# Shaping a nanobody against Cas4

An alanine with an accessible backbone lies at the center of this site, on a strand of the CRISPR-associated exonuclease Cas4 from Chloroflexota. The binder is a nanobody (VHH), numbered sequentially along its chain rather than by an antibody scheme. Every structure here, like every gain, loss or tie, is computed rather than measured.

Target sequence: MPPWAQGWQGGRAKMFSVTDLKQAVYCERIPYFDRCLPGLSVLKTPKMAEGAIQNETEEDRERRRSLRAYGLQRGARRYEVALASERLGLSGVLDMLITVEEDGAVVERIPVDYKNADPRPGGVAGWHGSEVWRNWRMQLAAYAVLVEDAWPDDPPVRRGFIYAIPVGRAFEVEMTDALRARARGLPERLRDMVEREIMPEAPDDRRRCSACEYRRFCNDI

Starting nanobody: DVQLVESGGGLVHPGGSLRLSCAASGRTSRLLLMGWFRQAPGKDREFVAAIIFFGDLRYYADSVQGRFTISRDNDKNSVYLQMNSLKPEDTAVYYCAALKPGFSLNDAEDYEYWGRGTQVTVSS

Folding the sequences together gives this model.
Amino acid sequence: MPPWAQGWQGGRAKMFSVTDLKQAVYCERIPYFDRCLPGLSVLKTPKMAEGAIQNETEEDRERRRSLRAYGLQRGARRYEVALASERLGLSGVLDMLITVEEDGAVVERIPVDYKNADPRPGGVAGWHGSEVWRNWRMQLAAYAVLVEDAWPDDPPVRRGFIYAIPVGRAFEVEMTDALRARARGLPERLRDMVEREIMPEAPDDRRRCSACEYRRFCNDI
Amino acid sequence: DVQLVESGGGLVHPGGSLRLSCAASGRTSRLLLMGWFRQAPGKDREFVAAIIFFGDLRYYADSVQGRFTISRDNDKNSVYLQMNSLKPEDTAVYYCAALKPGFSLNDAEDYEYWGRGTQVTVSS
């Protein structure tokens, strides 16, 4: 049995996507329902991919976009970057990665996530803006720690960007030590929750529950 | 070294189905994912589908979404591509490929390991 196959056998409880971490910031019950109550998780069928790889129109625009949109004079860009960390039990595909080199050495790697929404207050229909921003920051931080694990000898990831397509602007996100630590710790917490089948507490702020697709089920228990 | 061997290609009428298989062998411990590319005559290789082994994450090109399904056998180093509702535009040599972490899943130039290809022909 090859090591990569052995580590992932029966591993739904051990492996999380970057999307799972984003959802956990919103409500930890969501990844719990997805993993422990699979009848509710019909939306994750094989035909409904984690995400379409088709940002090709935006990728074409990005190829021509000046790096000054990110406050950079130079950098190499890679798109649809596959990332995984066996140690963290985390994987995902990052929209774009900027690598900056000086004198033949990598000095910075900058994850960029594209969003078809405006992250500013009042800019996202149907969502409270601060909760959307919090989710997107965790998603970007999950990519940041995956980048660090893919290149452990390179400098830590200190920033990333949310590129808001409707606004045509990049918004910088600082990758603080606290944010990266939260992103590194969350897969283990979720793994423990799922393996022990202990349903987490509902969020303290119940205003977010009005938009939750599990709302009816969650209210009945 | 990693070796990839495709099988299952052939001739099929429009609207038909085929199932491709790719078996991986050798030093596979560093692989993140396996995927499929295709190349029609006179065109560049284009991404079709990929599956990330960690978490069973699946990705598809827009042109095949809803018609093709990528899967893997948990007990074997094999990946499958179920192709339904085939169209003449799907005619190509289909290549299995494997990728390490940190590289672009839809860029053929980033893939380190390739199979020899299997012909799929969709014709009346």
């Amino acid at each position: 049995m090859p090591p990569w196959a052995q580590g992932w056998q029966g591993g739904r409880a051990k492996m999380f996507s970057v999307t799972d971490l984003k959802q956990a910031v919103y409500c930890e019950r969501i990844p719990y329902f997805d993993r422990c109550l699979p009848g509710l998780s019909v939306l994750k069928t094989p035909k409904m991919a984690e995400g379409a790889i088709q940002n090709e129109t935006e990728e074409d625009r990005e190829r021509r976009r000046s790096l000054r949109a990110y406050g950079l004079q130079r950098g190499a860009r890679r798109y649809e970057v596959a990332l995984a960390s066996e140690r963290l039990g985390l994987s995902g595909v990052l929209d774009m990665l900027i690598t900056v080199e000086e004198d033949g050495a990598v000095v910075e790697r900058i994850p960029v996530d594209y969003k078809n929404a405006d992250p500013r207050p009042g800019g996202v229909a149907g969502w409270h803006g601060s909760e959307v921003w919090r989710n997107w920051r965790m998603q970007l931080a999950a990519y940041a720690v995956l980048v660090e694990d893919a290149w452990p000898d390179d400098p830590p990831v200190r920033r990333g960007f949310i590129y808001a397509i409707p606004v045509g602007r990049a918004f910088e996100v600082e990758m603080t030590d606290a944010l990266r630590a939260r992103a590194r710790g969350l897969p283990e917490r979720l793994r423990d929750m799922v393996e022990r089948e202990i349903m987490p507490e509902a969020p303290d702020d119940r205003r977010r529950c009005s938009a939750c697709e599990y709302r009816r089920f969650c209210n009945d228990i | 070294d990693v070796q990839l061997v495709e099988s299952g290609g052939g001739l099929v009428h429009p609207g038909g189905s085929l199932r491709l298989s790719c078996a991986a062998s050798g030093r596979t411990s560093r692989l993140l994912l396996m995927g499929w590319f295709r190349q029609a005559p006179g065109k560049d290789r284009e991404f079709v589908a990929a599956i990330i082994f960690f978490g069973d994450l699946r990705y598809y090109a827009d042109s095949v979404q809803g018609r093709f399904t990528i899967s893997r056998d948990n007990d074997k180093n094999s990946v499958y591509l179920q192709m339904n509702s085939l169209k003449p535009e799907d005619t190509a040599v289909y290549y299995c490929a494997a990728l390490k972490p940190g590289f672009s899943l839809n860029d053929a130039e980033d893939y380190e390991y390739w199979g020899r290809g299997t012909q799929v022909t969709v014709s009346s």

In the starting model, the binder's CDR3 loop forms backbone hydrogen bonds with that alanine, target Ala82, and with target Glu80. CDR1 lies against the same stretch, while CDR2 reaches target Met15 and Ser91. Each round changes the best nanobody so far, called the reference, and is judged against it.

## Round 1: Gly55→Val

Problem: Indicate whether Gly55→Val raises, lowers or preserves predicted binding.

Solution: It lowers predicted binding, so the reference stands. Gly55 in CDR2 only grazes target Met15, and with valine the nanobody cannot be placed reliably. The loop may need glycine's small size or backbone freedom.

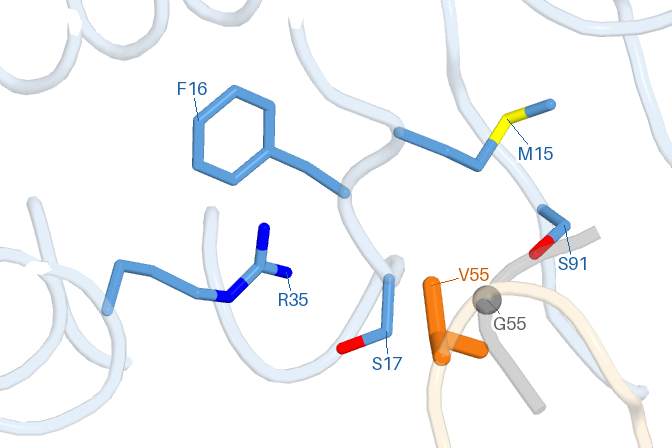
Gly55→Val near target Met15, Phe16 and Ser17, with the old side chain gray, the new one orange and target residues blue. Only one of the repeated predictions is pictured each time, with dashes for its possible hydrogen bonds; the discussion ignores those that don't recur across predictions.

## Round 2: Gly102→Arg

Problem: Is Gly102→Arg predicted to be deleterious to binding?

Solution: Yes, severely, and glycine stays. Gly102 in CDR3 bonds backbone to backbone with target Ala82, whereas the arginine variant has no dependable pose. A long, charged side chain is probably hard to fit where two backbones come so close.

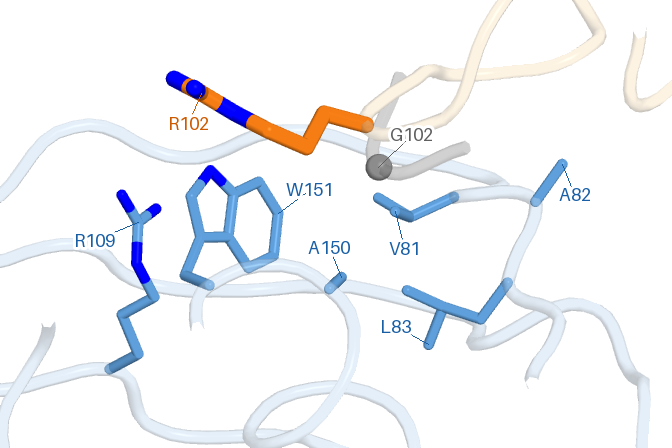
Gly102→Arg laid onto the earlier design's pose, beside target Ala82, Ala150 and Trp151.

## Round 3: Phe53→Trp

Problem: We would like to know whether Phe53→Trp is a predicted downgrade from the reference.

Solution: No, it is essentially a lateral move, and the reference is unchanged. Phe53 in CDR2 brushes target Trp8, and tryptophan finds no lasting partner. Neither ring appears to contribute much.

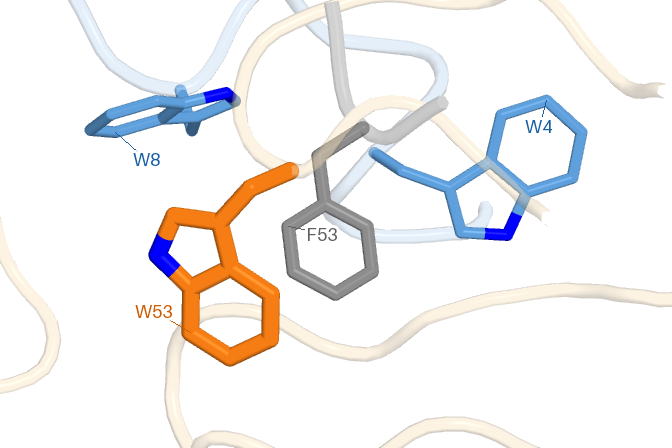
Phe53→Trp with target Trp4 and Trp8.

## Round 4: Leu33→Gln and Leu105→Arg

Problem: Leu33→Gln with Leu105→Arg: keep or toss?

Solution: Toss; predicted binding worsens sharply. Leu33 in CDR1 lightly touches target Ala82. Leu105 in CDR3 rests against target Ile53 and Val93 and pairs its backbone with target Glu80. With both replaced, the model settles on no clear pose. Polar side chains plausibly suit these nonpolar contacts poorly, but the blame cannot be divided.

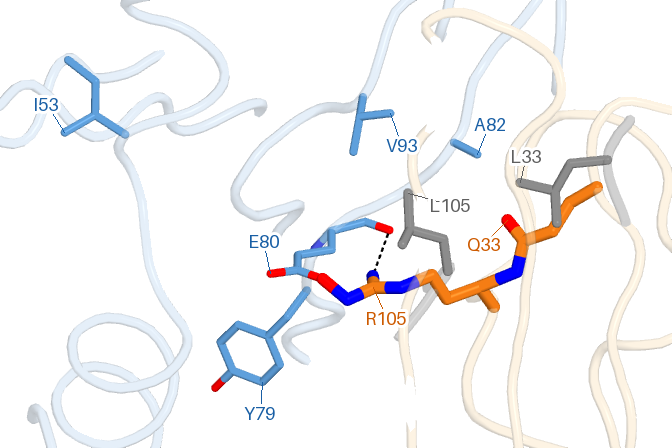
Leu33→Gln and Leu105→Arg with target Ile53, Glu80, Ala82 and Val93.

## Round 5: Phe54→Leu

Problem: Does Phe54→Leu raise, lower or preserve predicted binding?

Solution: It raises predicted binding, and Leu54 enters the reference. Phe54 in CDR2 lies against target Trp8, Met15 and Ala84. Leucine gives up Trp8, keeps the other two and adds packing against target Gly89, Leu90 and Ser91. The backbone hydrogen bond to Ser91 survives. A compact, branched side chain seems to fit this surface better than a flat ring.

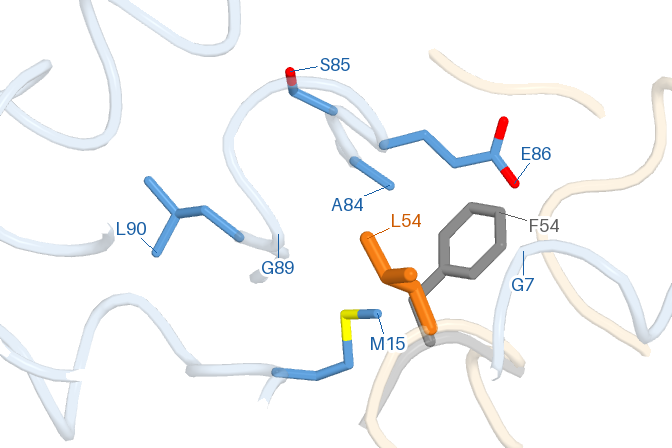
Phe54→Leu among target Met15, Ala84, Gly89 and Leu90.

## Round 6: Ile52→Ala

Problem: Is Ile52→Ala expected to harm binding?

Solution: Yes, the expected harm is large, and isoleucine stays. Ile52 in CDR2 makes only glancing contact with target Ala82, Ser91, Gly92 and Val93, yet the alanine variant has no trustworthy placement. Such light contacts hardly explain the loss; isoleucine may fill space or brace its own loop.

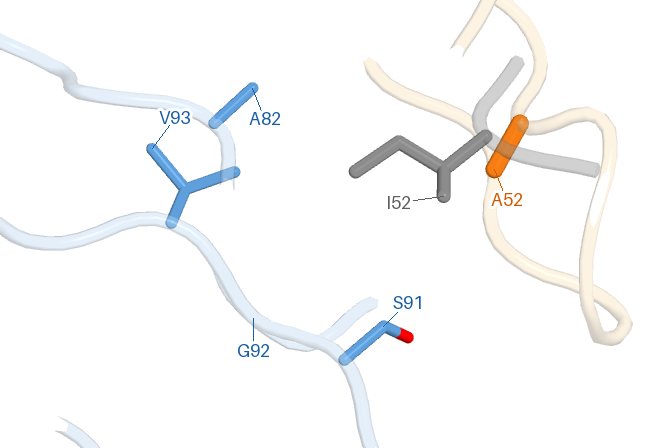
Ile52→Ala with target Ala82, Ser91, Gly92 and Val93.

## Round 7: Ser104→His

Problem: Should Ser104→His be considered a downgrade from the reference?

Solution: Yes, it is a steep predicted downgrade and is dropped. Ser104 in CDR3 hydrogen-bonds to the backbone of target Tyr79, while histidine leaves the pose uncertain. A small hydroxyl can probably approach the strand in a way the bulkier ring cannot.

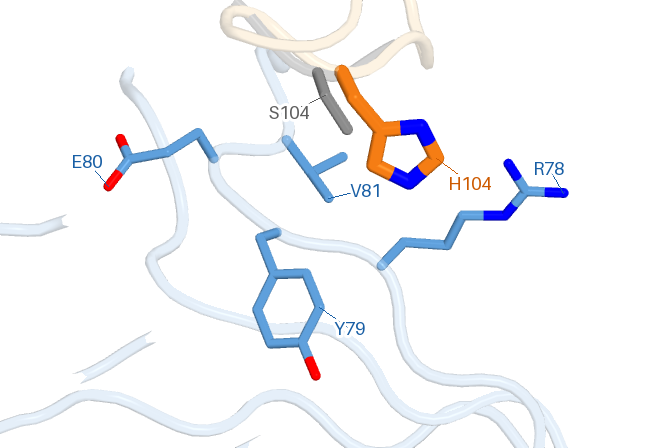
Ser104→His beside target Arg78, Tyr79, Glu80 and Val81.

## Round 8: Leu54→Tyr

Problem: Leu54→Tyr: keep or toss?

Solution: Toss; modelled binding worsens. Tyrosine retains the contacts with target Met15 and Ala84 and the backbone hydrogen bond to target Ser91, but loses leucine's packing along target Gly89, Leu90 and Ser91. Together with round 5, this suggests that aromatic rings fit here less well than leucine.

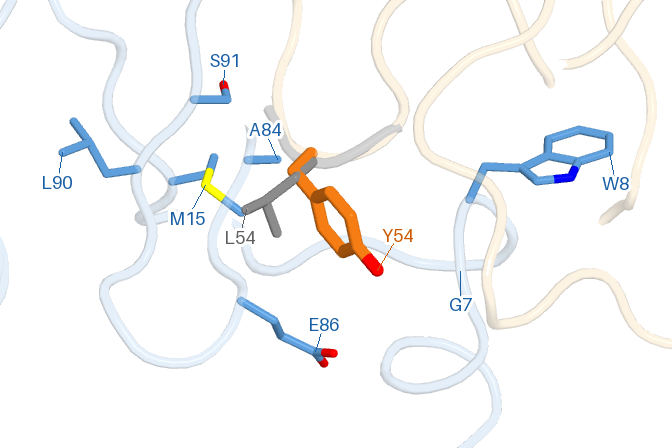
Leu54→Tyr among target Met15, Ala84, Leu90 and Ser91.

## Round 9: Arg58→Trp

Problem: Indicate whether Arg58→Trp raises, lowers or preserves computed binding.

Solution: It lowers computed binding, so arginine remains. In the reference, Arg58 in CDR2 shares a backbone hydrogen bond with target Glu50; tryptophan holds no consistent contact. Binder Phe47, Phe53 and Leu54 also lose touch with target Ile53, Trp4 and Gly89, respectively, and binder Asp62 comes near the like-charged target Glu56. The cost appears to spread beyond the changed residue.

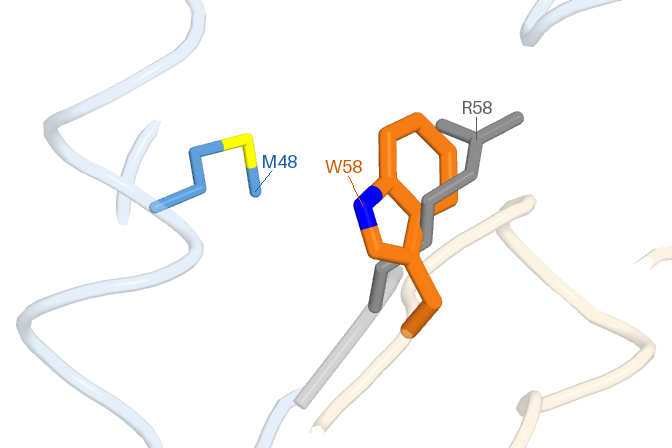
Arg58→Trp with target Met48.

## Round 10: Phe53→Trp and Asn106→Arg

Problem: Is Phe53→Trp with Asn106→Arg deleterious to predicted binding?

Solution: No; the pair is predicted to be advantageous, and both join the reference. Asn106 in CDR3 touches target Ile53 and Glu80. Arginine keeps only Glu80, but its positive charge adds a salt bridge to it. Binder Phe53 leans on target Trp4 in the reference, whereas Trp53 has no stable partner.

The pose shifts, separating binder Phe47, Leu54 and Leu57 from target Ile53, Gly89 and Glu50, respectively. The salt bridge is the likelier source of the gain, since Phe53→Trp alone is neutral in round 3, although that comparison uses an earlier reference.

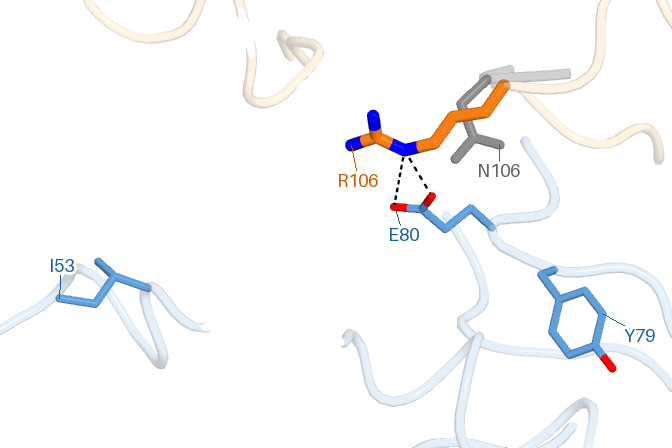
Asn106→Arg with target Ile53, Tyr79 and Glu80.

## Round 11: Tyr59→Ala and Gly102→Leu

Problem: We would like to know whether Tyr59→Ala with Gly102→Leu counts as a downgrade.

Solution: Yes, a major predicted downgrade, and neither change is kept. Tyr59 in CDR2 covers target Val93, and Gly102 pairs with the backbone of target Ala82. The variant cannot be positioned with confidence. Lost packing, crowding at the strand, or both could be responsible.

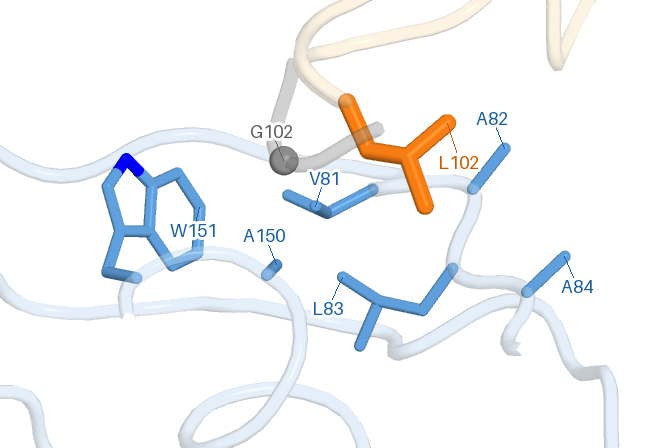
Gly102→Leu beside target Ala82, Leu83, Ala150 and Trp151.

## Round 12: Leu54→Val and Gly102→Lys

Problem: Leu54→Val with Gly102→Lys: keep or toss?

Solution: Toss; predicted binding weakens. Valine touches target Met15, as leucine does. Lysine preserves the backbone bond with target Ala82, lies against target Ala150 and Trp151, and hydrogen-bonds to the Ala150 backbone. The pose moves, however: binder Pro101 meets target Ala84, while binder Phe103 leaves target Arg78.

Extra contacts therefore need not mean a better design. Neither change is isolated here, though every variant that replaces Gly102 fares worse.

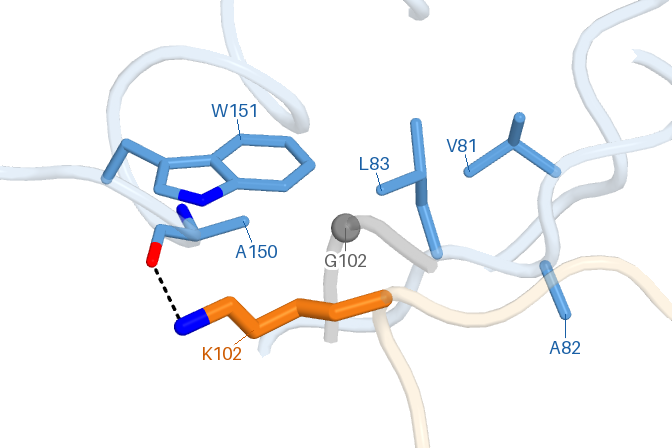
Gly102→Lys beside target Ala82, Ala150 and Trp151.

## Round 13: Gly55→Val

Problem: On the present reference, does Gly55→Val raise, lower or preserve predicted binding?

Solution: It lowers predicted binding, and glycine again stays. Where Gly55 skims target Met15, valine presses against target Met15 and Phe16. The nanobody shifts, and its Phe103 loses contact with target Arg78. As in round 1, valine seems difficult to accommodate without disturbing the wider fit.

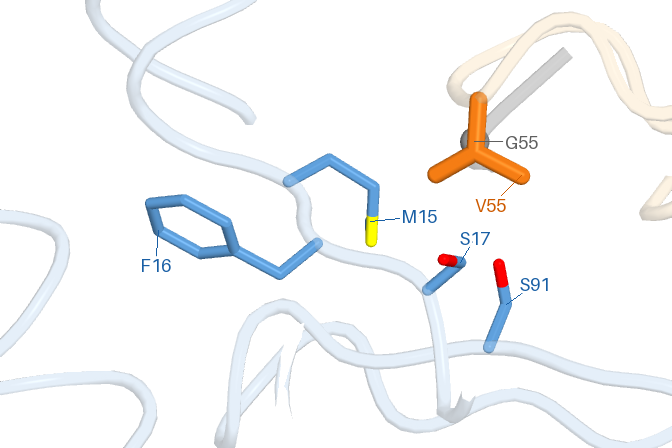
Gly55→Val with target Met15, Phe16, Ser17 and Ser91.

## Round 14: Leu32→Ala

Problem: Is Leu32→Ala predicted to be deleterious to binding?

Solution: No; it is a predicted advantage and enters the reference. Leu32 in CDR1 sits against target Ala82, Leu83 and Ala84, and alanine keeps the first two. Losing a contact does not explain the gain, though a smaller side chain may let the neighboring loops settle more comfortably.

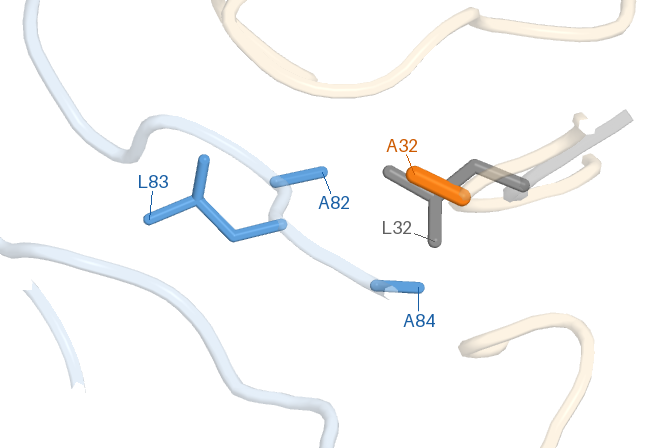
Leu32→Ala against target Ala82, Leu83 and Ala84.

## The resulting design

The best design overall carries Leu32→Ala, Phe53→Trp, Phe54→Leu and Asn106→Arg. It is predicted to be far better than the start, and its interface is modelled with confidence.

Final nanobody: DVQLVESGGGLVHPGGSLRLSCAASGRTSRLALMGWFRQAPGKDREFVAAIIWLGDLRYYADSVQGRFTISRDNDKNSVYLQMNSLKPEDTAVYYCAALKPGFSLRDAEDYEYWGRGTQVTVSS

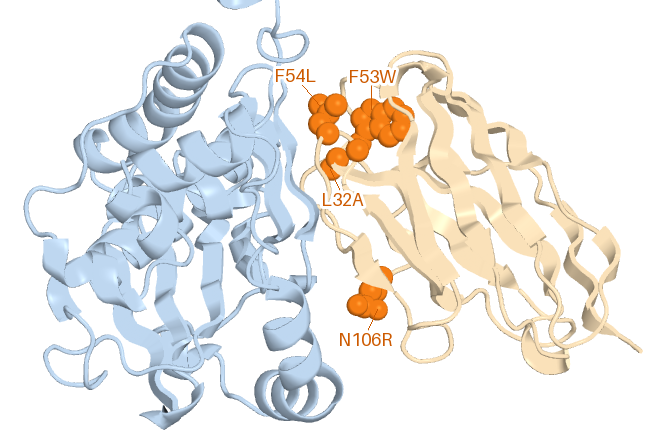
The whole final complex, with the target pale blue, the binder pale orange and side chains that differ from the start as orange spheres.

## What this target wants from a binder

The predictions favor a CDR3 that runs closely along target Arg78 to Ala82. Binder Gly102 and Phe103 pair with the backbone of target Ala82, binder Leu105 pairs with that of target Glu80, and the small hydroxyl of binder Ser104 reaches that of target Tyr79. Phe103 also lays its ring against target Arg78 and Trp151. Complementary charges accompany this pairing, with binder Arg106 meeting target Glu80 and binder Asp110 meeting target Arg78.

Around this core, the predictions favor nonpolar packing of suitable size. In the binder, that means alanine over leucine at position 32, leucine over an aromatic ring at 54, Leu33 against target Ala82, and Ile52, Tyr59 and Leu105 around target Val93. Binder position 53 accepts either ring tried.

They disfavor adding bulk at binder Gly55, Gly102 or Ser104, trimming Ile52 to alanine, and putting tryptophan at 58. Polar replacements for binder Leu33 and Leu105, alanine at 59 and valine at 54 also look risky, although each appears only alongside another change.